# Editing a minibinder for a cyclic nucleotide-binding protein

How do you cover a greasy surface that has charged side chains scattered around it? Hydrophobic groups gain from being buried, while charges are costly to take out of water unless they find a partner. That is the problem posed by a largely helical site on our target, a cyclic nucleotide-binding domain-containing protein from Desulfosarcina. The starting design, a 90-residue minibinder, meets it with two helices.

Every structure and outcome here is computed, and nothing has been measured experimentally.

Target sequence: MESAASIPLTDRILHLKNIEIFADLSVNELAAVASVTQEAFFDAGDVVFREGDHGDTLFLILDGDVAVIKDCNVDKAIELDSIGAGDYFGEMALFGDDRRSATIQVKNEARFLTLHKLELQEIVREYPQIALHVCRVLSMRIRRLHGKISDHSC

Starting binder: GSSRSRSEREEEREEREERMRRFQEVVEKRLDQLEEMIEDWEKAKEKYEKSGNEEDLREYLRLNRNVMKFIENLFEYIKKELEEPEELLQ

The predicted pose of the binder on its target:
């Protein structure tokens, strides 16, 4: 249990406000989430996790860019997206046991806040409106993904 | 042959759009229900905090359990649409 003191709580709240999935939370809700986040740092080229890994942690991008990579059956990796500060990944792990649906590779030095599913679930018991906002944003993310697939029709 | 695939692509696009519309309708309806359940839970929480009695505590805890179960089921529903690659990979 170390390094929780490197970003003050007030700065973490501000960072979370800039992340889409948490942008509509109240100050009290943001403070609750921020209080259980931890920092993670990765160098360019590092793999945060691979498709198929068991995952229990949401990653919130503070700085840097990552590639979202889908590994095809015939060893043809396809970069589906590149996302940076203000975005997030690993959300599939939030409320259940699941495998990672894509590989995440850091494109340049990156800094994250991480949020473990068990700690988020405990906060949701006290602030269930967090789940309302999270589910709304996740459903909109699905619409965005379907739009990308339609654009690749040719 | 491959020129006829444009008509097939248009039909596939329309089917995907209709499925996404239905998915969004289900999610919005469940989000409305969840919001109502949260409001009821908040009222029960406040009532127990003022009364301190056992009946109010039981109702507060029951509603919290119902809210948490509903959230879990809604998230699983949303997650399954993210994980259904058959339509997303085509």
């Amino acid at each position: 249990m170390e390094s929780a003191a490197s970003i003050p709580l007030t700065d973490r709240i501000l960072h979370l406000k800039n992340i889409e999935i948490f942008a509509d939370l109240s100050v009290n809700e943001l403070a609750a989430v921020a209080s259980v986040t931890q920092e993670a740092f990765f160098d360019a080229g590092d793999v945060v996790f691979r498709e198929g890994d068991h995952g229990d942690t949401l990653f919130l991008i503070l700085d840097g860019d990552v590639a979202v990579i889908k590994d095809c059956n015939v060893d043809k990796a396809i970069e589906l997206d590149s996302i940076g500060a203000g975005d997030y990944f690993g959300e599939m792990a939030l409320f259940g046991d699941d495998r990672r649906s894509a590989t995440i590779q850091v494109k340049n030095e990156a800094r994250f806040l991480t949020l473990h599913k068990l700690e988020l679930q405990e906060i949701v018991r006290e602030y269930p409106q967090i789940a309302l906002h999270v589910c709304r944003v996740l459903s909109m993310r699905i619409r965005r993904l379907h739009g990308k697939i339609s654009d690749h029709s040719c | 042959g491959s020129s006829r695939s444009r008509s097939e692509r248009e039909e596939e696009r329309e089917e995907r759009e209709e499925r996404m519309r239905r998915f969004q309708e289900v999610v919005e309806k469940r989000l409305d229900q969840l919001e109502e359940m949260i409001e009821d839970w908040e009222k029960a929480k406040e009532k127990y905090e003022k009364s301190g009695n056992e009946e109010d505590l039981r109702e507060y805890l029951r509603l919290n359990r119902n809210v948490m179960k509903f959230i879990e089921n809604l998230f699983e529903y949303i997650k399954k649409e993210l994980e259904e690659p058959e339509e997303l990979l085509q």

Each mutant is compared with the parent sequence, meaning the best design so far, and its mutations are kept only if it scores above that parent.

## R9V and L88S

With R9V and L88S, predicted binding is essentially unchanged. Position 9, in the binder's first helix, has no lasting contact with the target as either arginine or valine. L88, in the second helix, rests against target H146 and I149, and serine gives up that contact. A hydrogen bond from binder Q24 to the backbone of target S139 also disappears, so these interactions seem dispensable here.

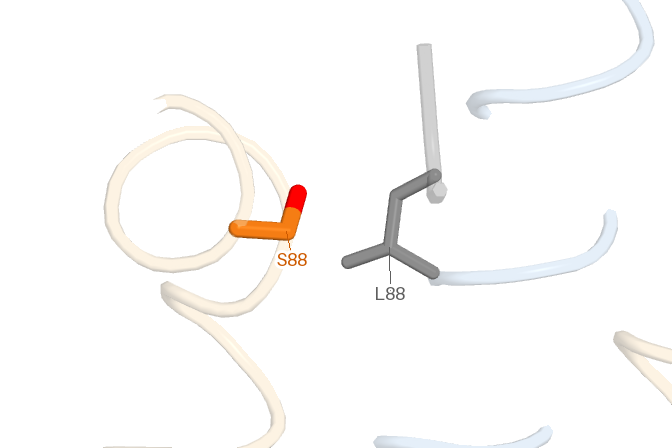
L88S, with the old binder laid onto the new pose, the old side chain gray and the new one orange; target residues, blue in other close-ups, are too distant to appear. Dashes in these pictures mark polar contacts in a single prediction; only those that persist from model to model count as bonds in the text.

## N64Q

The N64Q mutant scores about level with the parent sequence. In the second helix, binder N64 forms a hydrogen bond to the backbone of target R125. Glutamine carries the same amide on a chain one carbon longer and preserves that bond, which probably explains the tie.

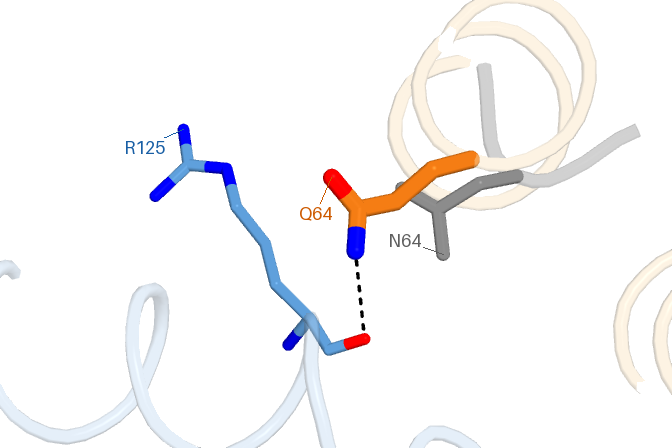
N64Q beside target R125.

## E87D

E87D is predicted to be harmless, but brings no gain. It shortens an acidic side chain late in the second helix while keeping its charge, and neither version engages the target consistently.

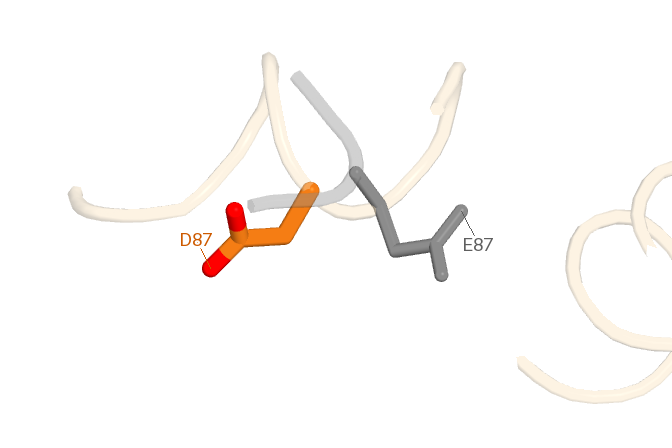
E87D, with no target residue near enough to draw.

## E35L and I38E

Together, E35L and I38E are expected to reduce affinity sharply. In the parent's first helix, E35 lies against target L132, and I38 against target P128 and Q129. The mutant cannot be placed reliably on the target, so there are no new contacts to interpret.

A plausible cause is that I38E puts a charge where a hydrophobic side chain covered a proline ring. However, the two mutations arrive together, and the loss of E35 could matter too.

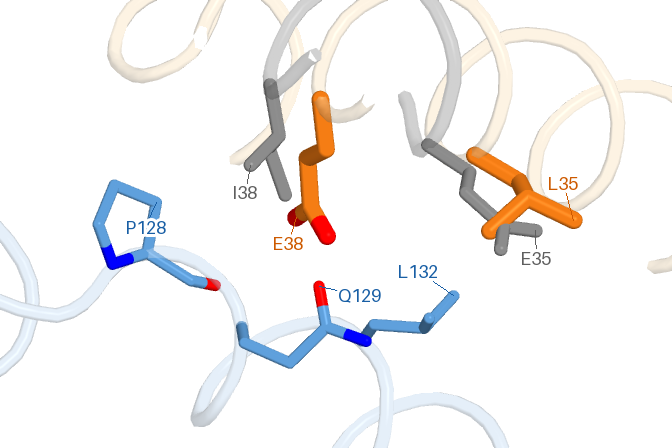
I38E and E35L with target P128, Q129 and L132.

## V67A and F75W

The combination of V67A and F75W is computed to be unfavorable. Both sit in the second helix. Binder V67 touches target P128, a contact that the smaller alanine does not maintain. Binder F75 nestles among target L94, F95 and L138, whereas tryptophan keeps F95 and trades the others for C135. Binder W41 also picks up a contact with target E126.

The larger ring may fit this hydrophobic patch less well, the alanine may leave a gap, or both.

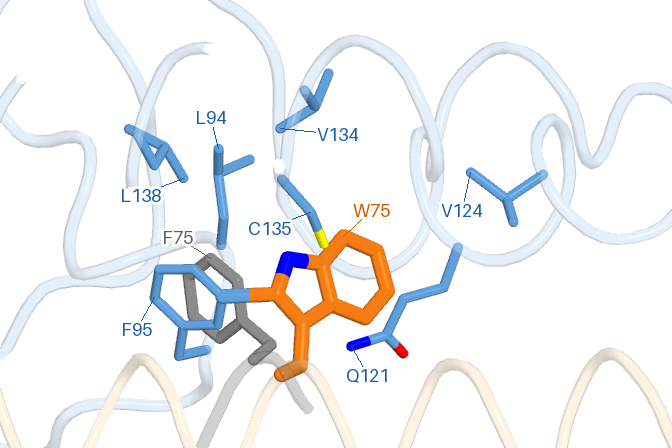
F75W among target residues including L94, F95, C135 and L138.

## E42L and Q90L

Introducing E42L and Q90L makes no appreciable difference to predicted binding. Position 42, in the first helix, only grazes target Q129 before and after, and position 90, at the binder's tail, has no stable partner. The new leucines apparently find little to bury themselves against.

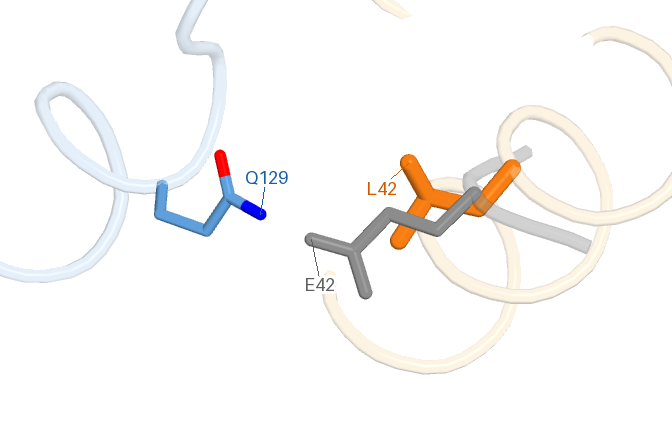
E42L near target Q129.

## I71G

I71G scores below the parent sequence. From the second helix, binder I71 reaches target F95 and A131, while glycine manages only a faint contact with target C135. Removing the side chain probably leaves a hollow in the hydrophobic interface, and glycine's flexibility may also destabilize the helix.

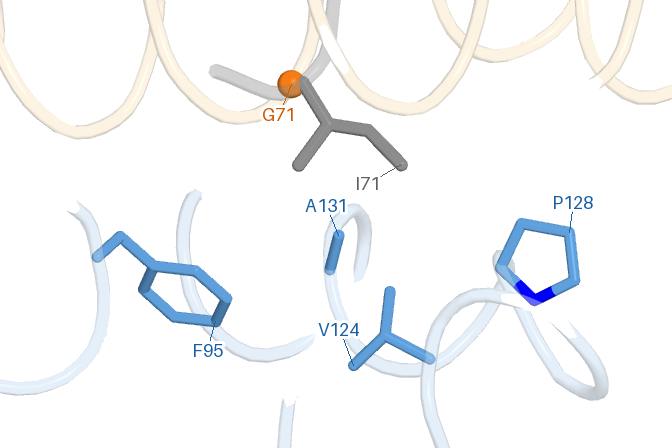
I71G with target F95, V124, P128 and A131.

## I78L

Predicted binding is improved by I78L. Isoleucine at this second-helix position contacts target C135 and L138. Leucine keeps C135 but lies against S139 and I142, farther along the same target helix. Elsewhere, binder E86 gains a hydrogen bond to target S101, binder Q24 exchanges its bond to target S139 for contact with R143, and binder L88 leaves target H146.

The two side chains are isomers, so the gain probably comes from shape. Leucine branches farther from the backbone, which may suit this surface, and it is generally more comfortable in a helix. This mutant becomes the parent sequence.

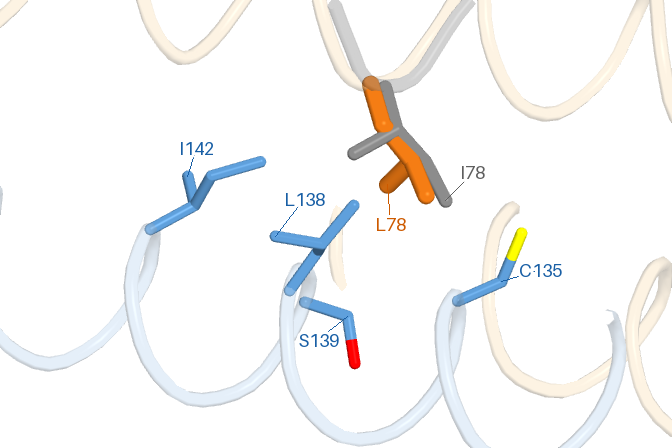
I78L against target C135, L138, S139 and I142.

## Q24E and K43E

Q24E and K43E, both in the first helix, are computed to be neutral as a pair. Binder Q24 leans on target R143, but glutamate only brushes it despite their opposite charges. Position 43 stays clear of the target. The hydrogen bond from binder E86 to target S101 vanishes at no evident cost, suggesting it was not the main benefit of I78L.

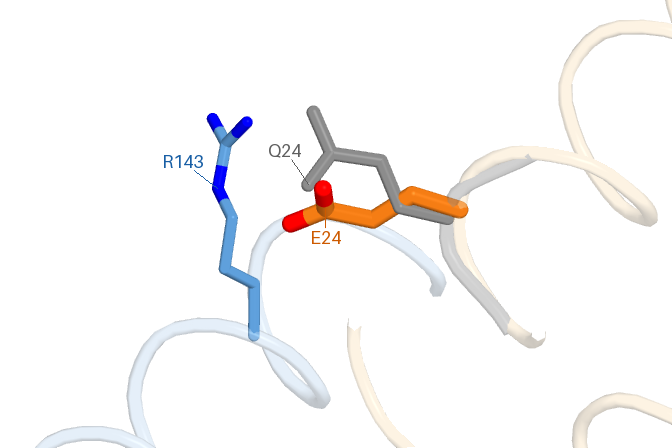
Q24E beside target R143.

## M20R

M20R leaves expected affinity about where it was. Methionine at this first-helix position touches target R143 and H146, and arginine retains only H146. Binder L31 gains target C135, while binder F23, P85 and E86 lose their respective contacts with target S139, H146 and S101. The contacts alone do not explain why these shifts balance out.

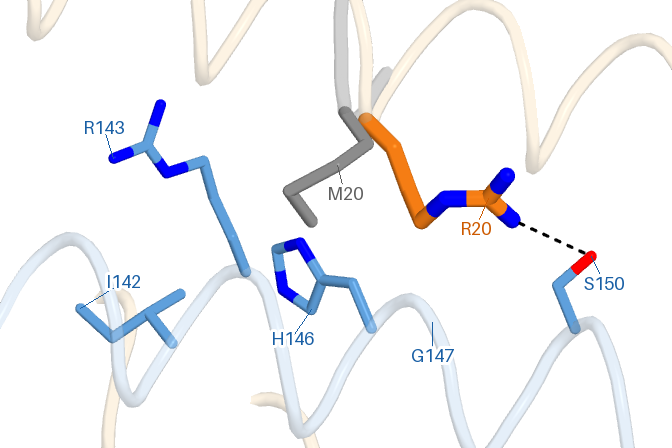
M20R with nearby target residues, including I142, R143 and H146.

## R16F and L78V

The mutant carrying R16F and L78V scores far below the parent sequence. In the first helix, R16 hydrogen-bonds to target S153, whereas phenylalanine sits against target H146. At position 78, valine loses leucine's hold on target C135, S139 and I142 and meets F95 instead. Binder E81 and L88 also part from target I142 and I149, respectively, although binder L31 gains C135.

Valine is shorter than leucine and, like isoleucine, branches next to the backbone, so a poor fit would agree with the I78L result. Still, R16F may share the blame.

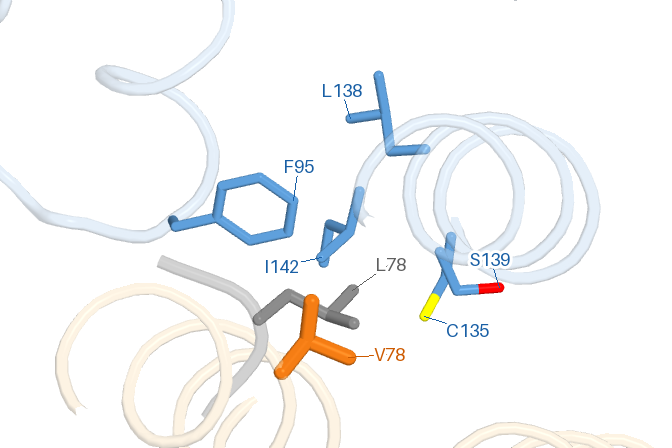
L78V with target F95, C135, L138, S139 and I142.

## R16Q and P85A

Pairing R16Q with P85A is expected to enhance affinity. In place of arginine's bond to target S153, glutamine hydrogen-bonds to both the backbone and side chain of target H146 and settles against I149 and S150. In the second helix, P85 contacts target L145 and H146, and alanine keeps L145.

The effects spread along the binder: R19 reaches target H146, E35 forms a salt bridge with target R136, and L31 moves from target L132 to C135. Binder M20 loses target R143, and binder E86 loses its bond to target S101.

Glutamine's amide can both donate and accept hydrogen bonds, which may suit this polar end of the site. Replacing proline may also relieve strain in the helix. Neither mutation is tested alone, and both join I78L in the parent sequence.

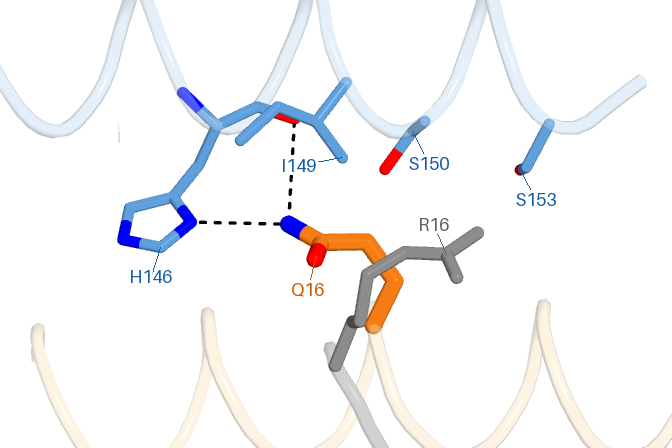
R16Q with target H146, I149, S150 and S153.

## M20R alongside Q16 and A85

On the updated parent, M20R is predicted to be neither helpful nor harmful. Arginine touches target H146 just as methionine does, perhaps through its long hydrocarbon stem. Binder Q16 loses its bond to that histidine's side chain, and binder R19 loses contact with it too, so neither interaction looks essential.

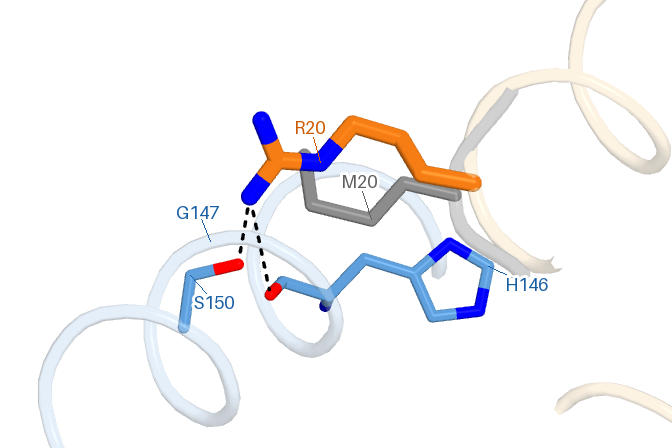
M20R near target H146, G147 and S150.

## W41Q

Predicted binding holds steady with W41Q. The first-helix tryptophan covers target P128, which glutamine scarcely reaches, and binder R19 slips away from target H146. Despite its size, this aromatic ring seems to add little, possibly because binder I38 also contacts the same proline.

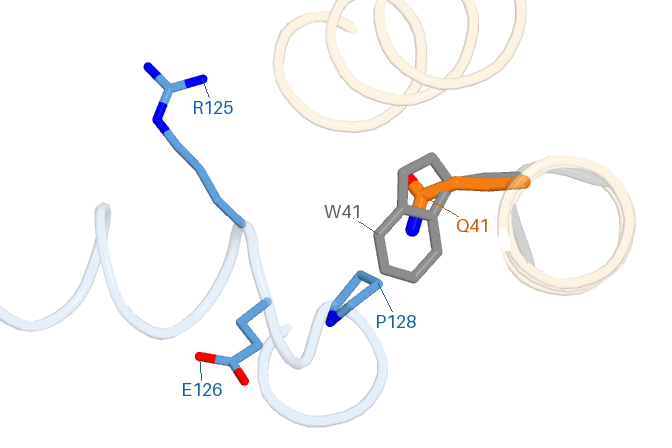
W41Q with target R125, E126 and P128.

## N64Q alongside Q16, L78 and A85

N64Q again scores on a par with its parent. Either amide bonds to the backbone of target R125, and an added contact between binder W41 and target E126 brings no clear benefit.

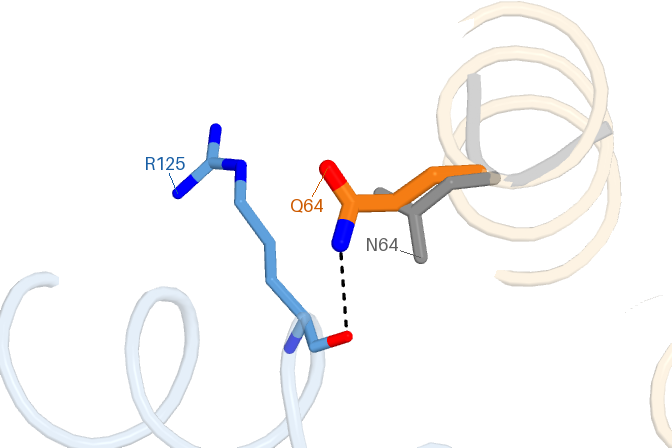
N64Q and target R125.

## M20R and L88Q

Combining M20R with L88Q has little effect on expected affinity. Arginine maintains the contact with target H146, and glutamine takes over leucine's contact with target I149. As with M20R alone, binder R19 leaves H146 and binder Q16 loses its bond to that side chain. Together with the earlier serine, this suggests that position 88 need not be hydrophobic.

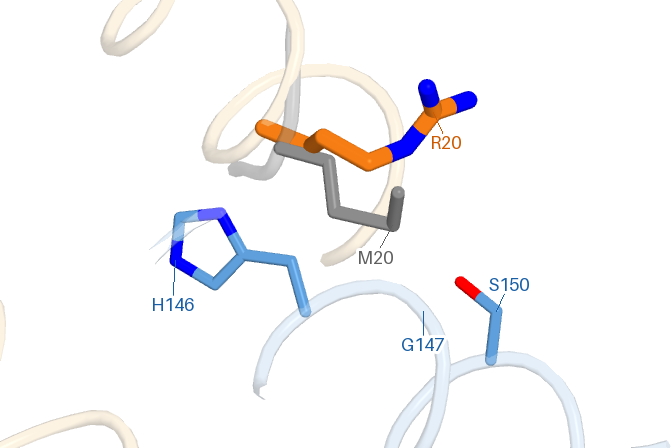
M20R in the double mutant, with target H146, G147 and S150.

## Q24E

On its own, Q24E leaves predicted binding unchanged. Glutamine makes only glancing contact with target R143 in this parent, while glutamate lies against it and forms a salt bridge. Meanwhile, binder R19, F23 and V27 lose contacts with target H146, R143 and S139, respectively. Those losses may offset the bridge, or water may compete well enough that it is worth little.

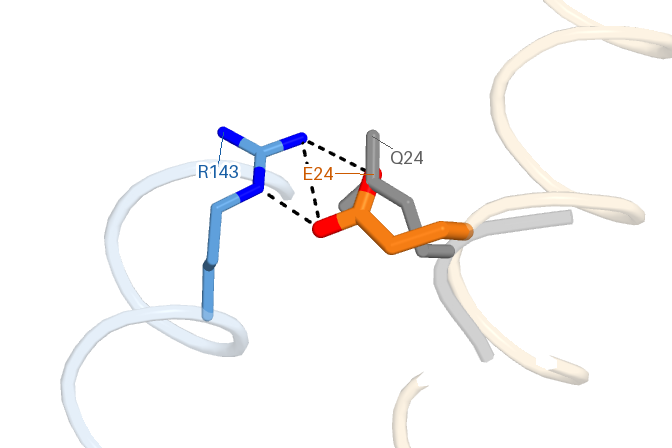
Q24E next to target R143.

## L31I and L82K

L31I with L82K is predicted to be harmless, though no improvement. At position 31 in the first helix, isoleucine keeps target R136 but drops C135. At position 82 in the second, lysine keeps target M92 and I142, loses R141 and adds a salt bridge to E91. Binder E86 loses its salt bridge with target R141, and binder R19 its contact with target H146.

Lysine's carbon chain can plausibly stand in for leucine while its charged tip finds a partner. The parent sequence stays as it is.

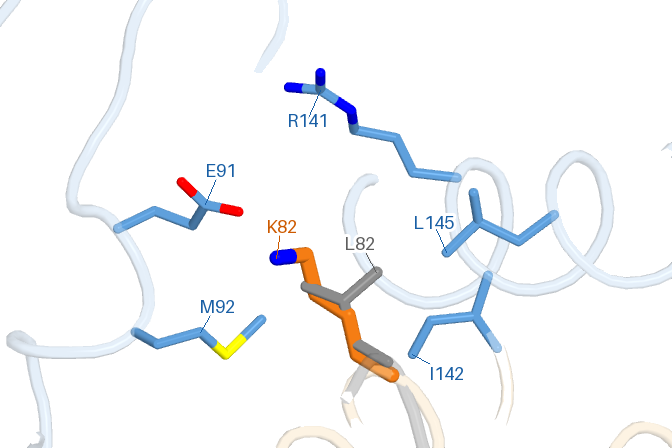
L82K among target E91, M92, R141, I142 and L145.

## The resulting design: R16Q, I78L and P85A

The best design carries R16Q, I78L and P85A, and it scores far above the starting binder, with a confidently predicted interface.

Final binder: GSSRSRSEREEEREEQEERMRRFQEVVEKRLDQLEEMIEDWEKAKEKYEKSGNEEDLREYLRLNRNVMKFIENLFEYLKKELEEAEELLQ

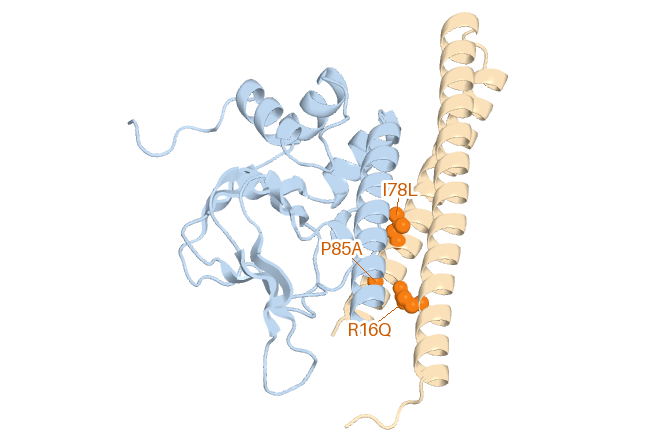
The final complex, with the target pale blue, the binder pale orange and the side chains changed by R16Q, I78L and P85A as orange spheres.

## What this target wants from a binder

The predictions favor a well-fitted hydrophobic stripe on the binder's second helix. Binder I71 and F75 cover the patch around target F95, and binder L78 lies along target C135, S139 and I142. Single mutations give the clearest evidence: isoleucine is preferred to glycine at 71, and leucine to isoleucine at 78. Paired mutations also argue for keeping V67 and F75, along with E35 and I38, which face the target's P128 to R136 stretch.

Near target L145 and H146, the favored combination is a hydrogen-bonding glutamine at binder position 16 and a helix-friendly alanine at 85. Either amide serves at 64. Binder positions 20, 24, 41, 82 and 88 accept the polar or charged replacements tried, but the mutants with new salt bridges at 24 or 82 gain no predicted affinity.

The changes to avoid are glycine at 71 and the pairs E35L with I38E, V67A with F75W, and R16F with L78V. Each removes, resizes or puts a charge on a hydrophobic side chain in the main contact surface, which suggests that a close nonpolar fit there is the first thing to protect.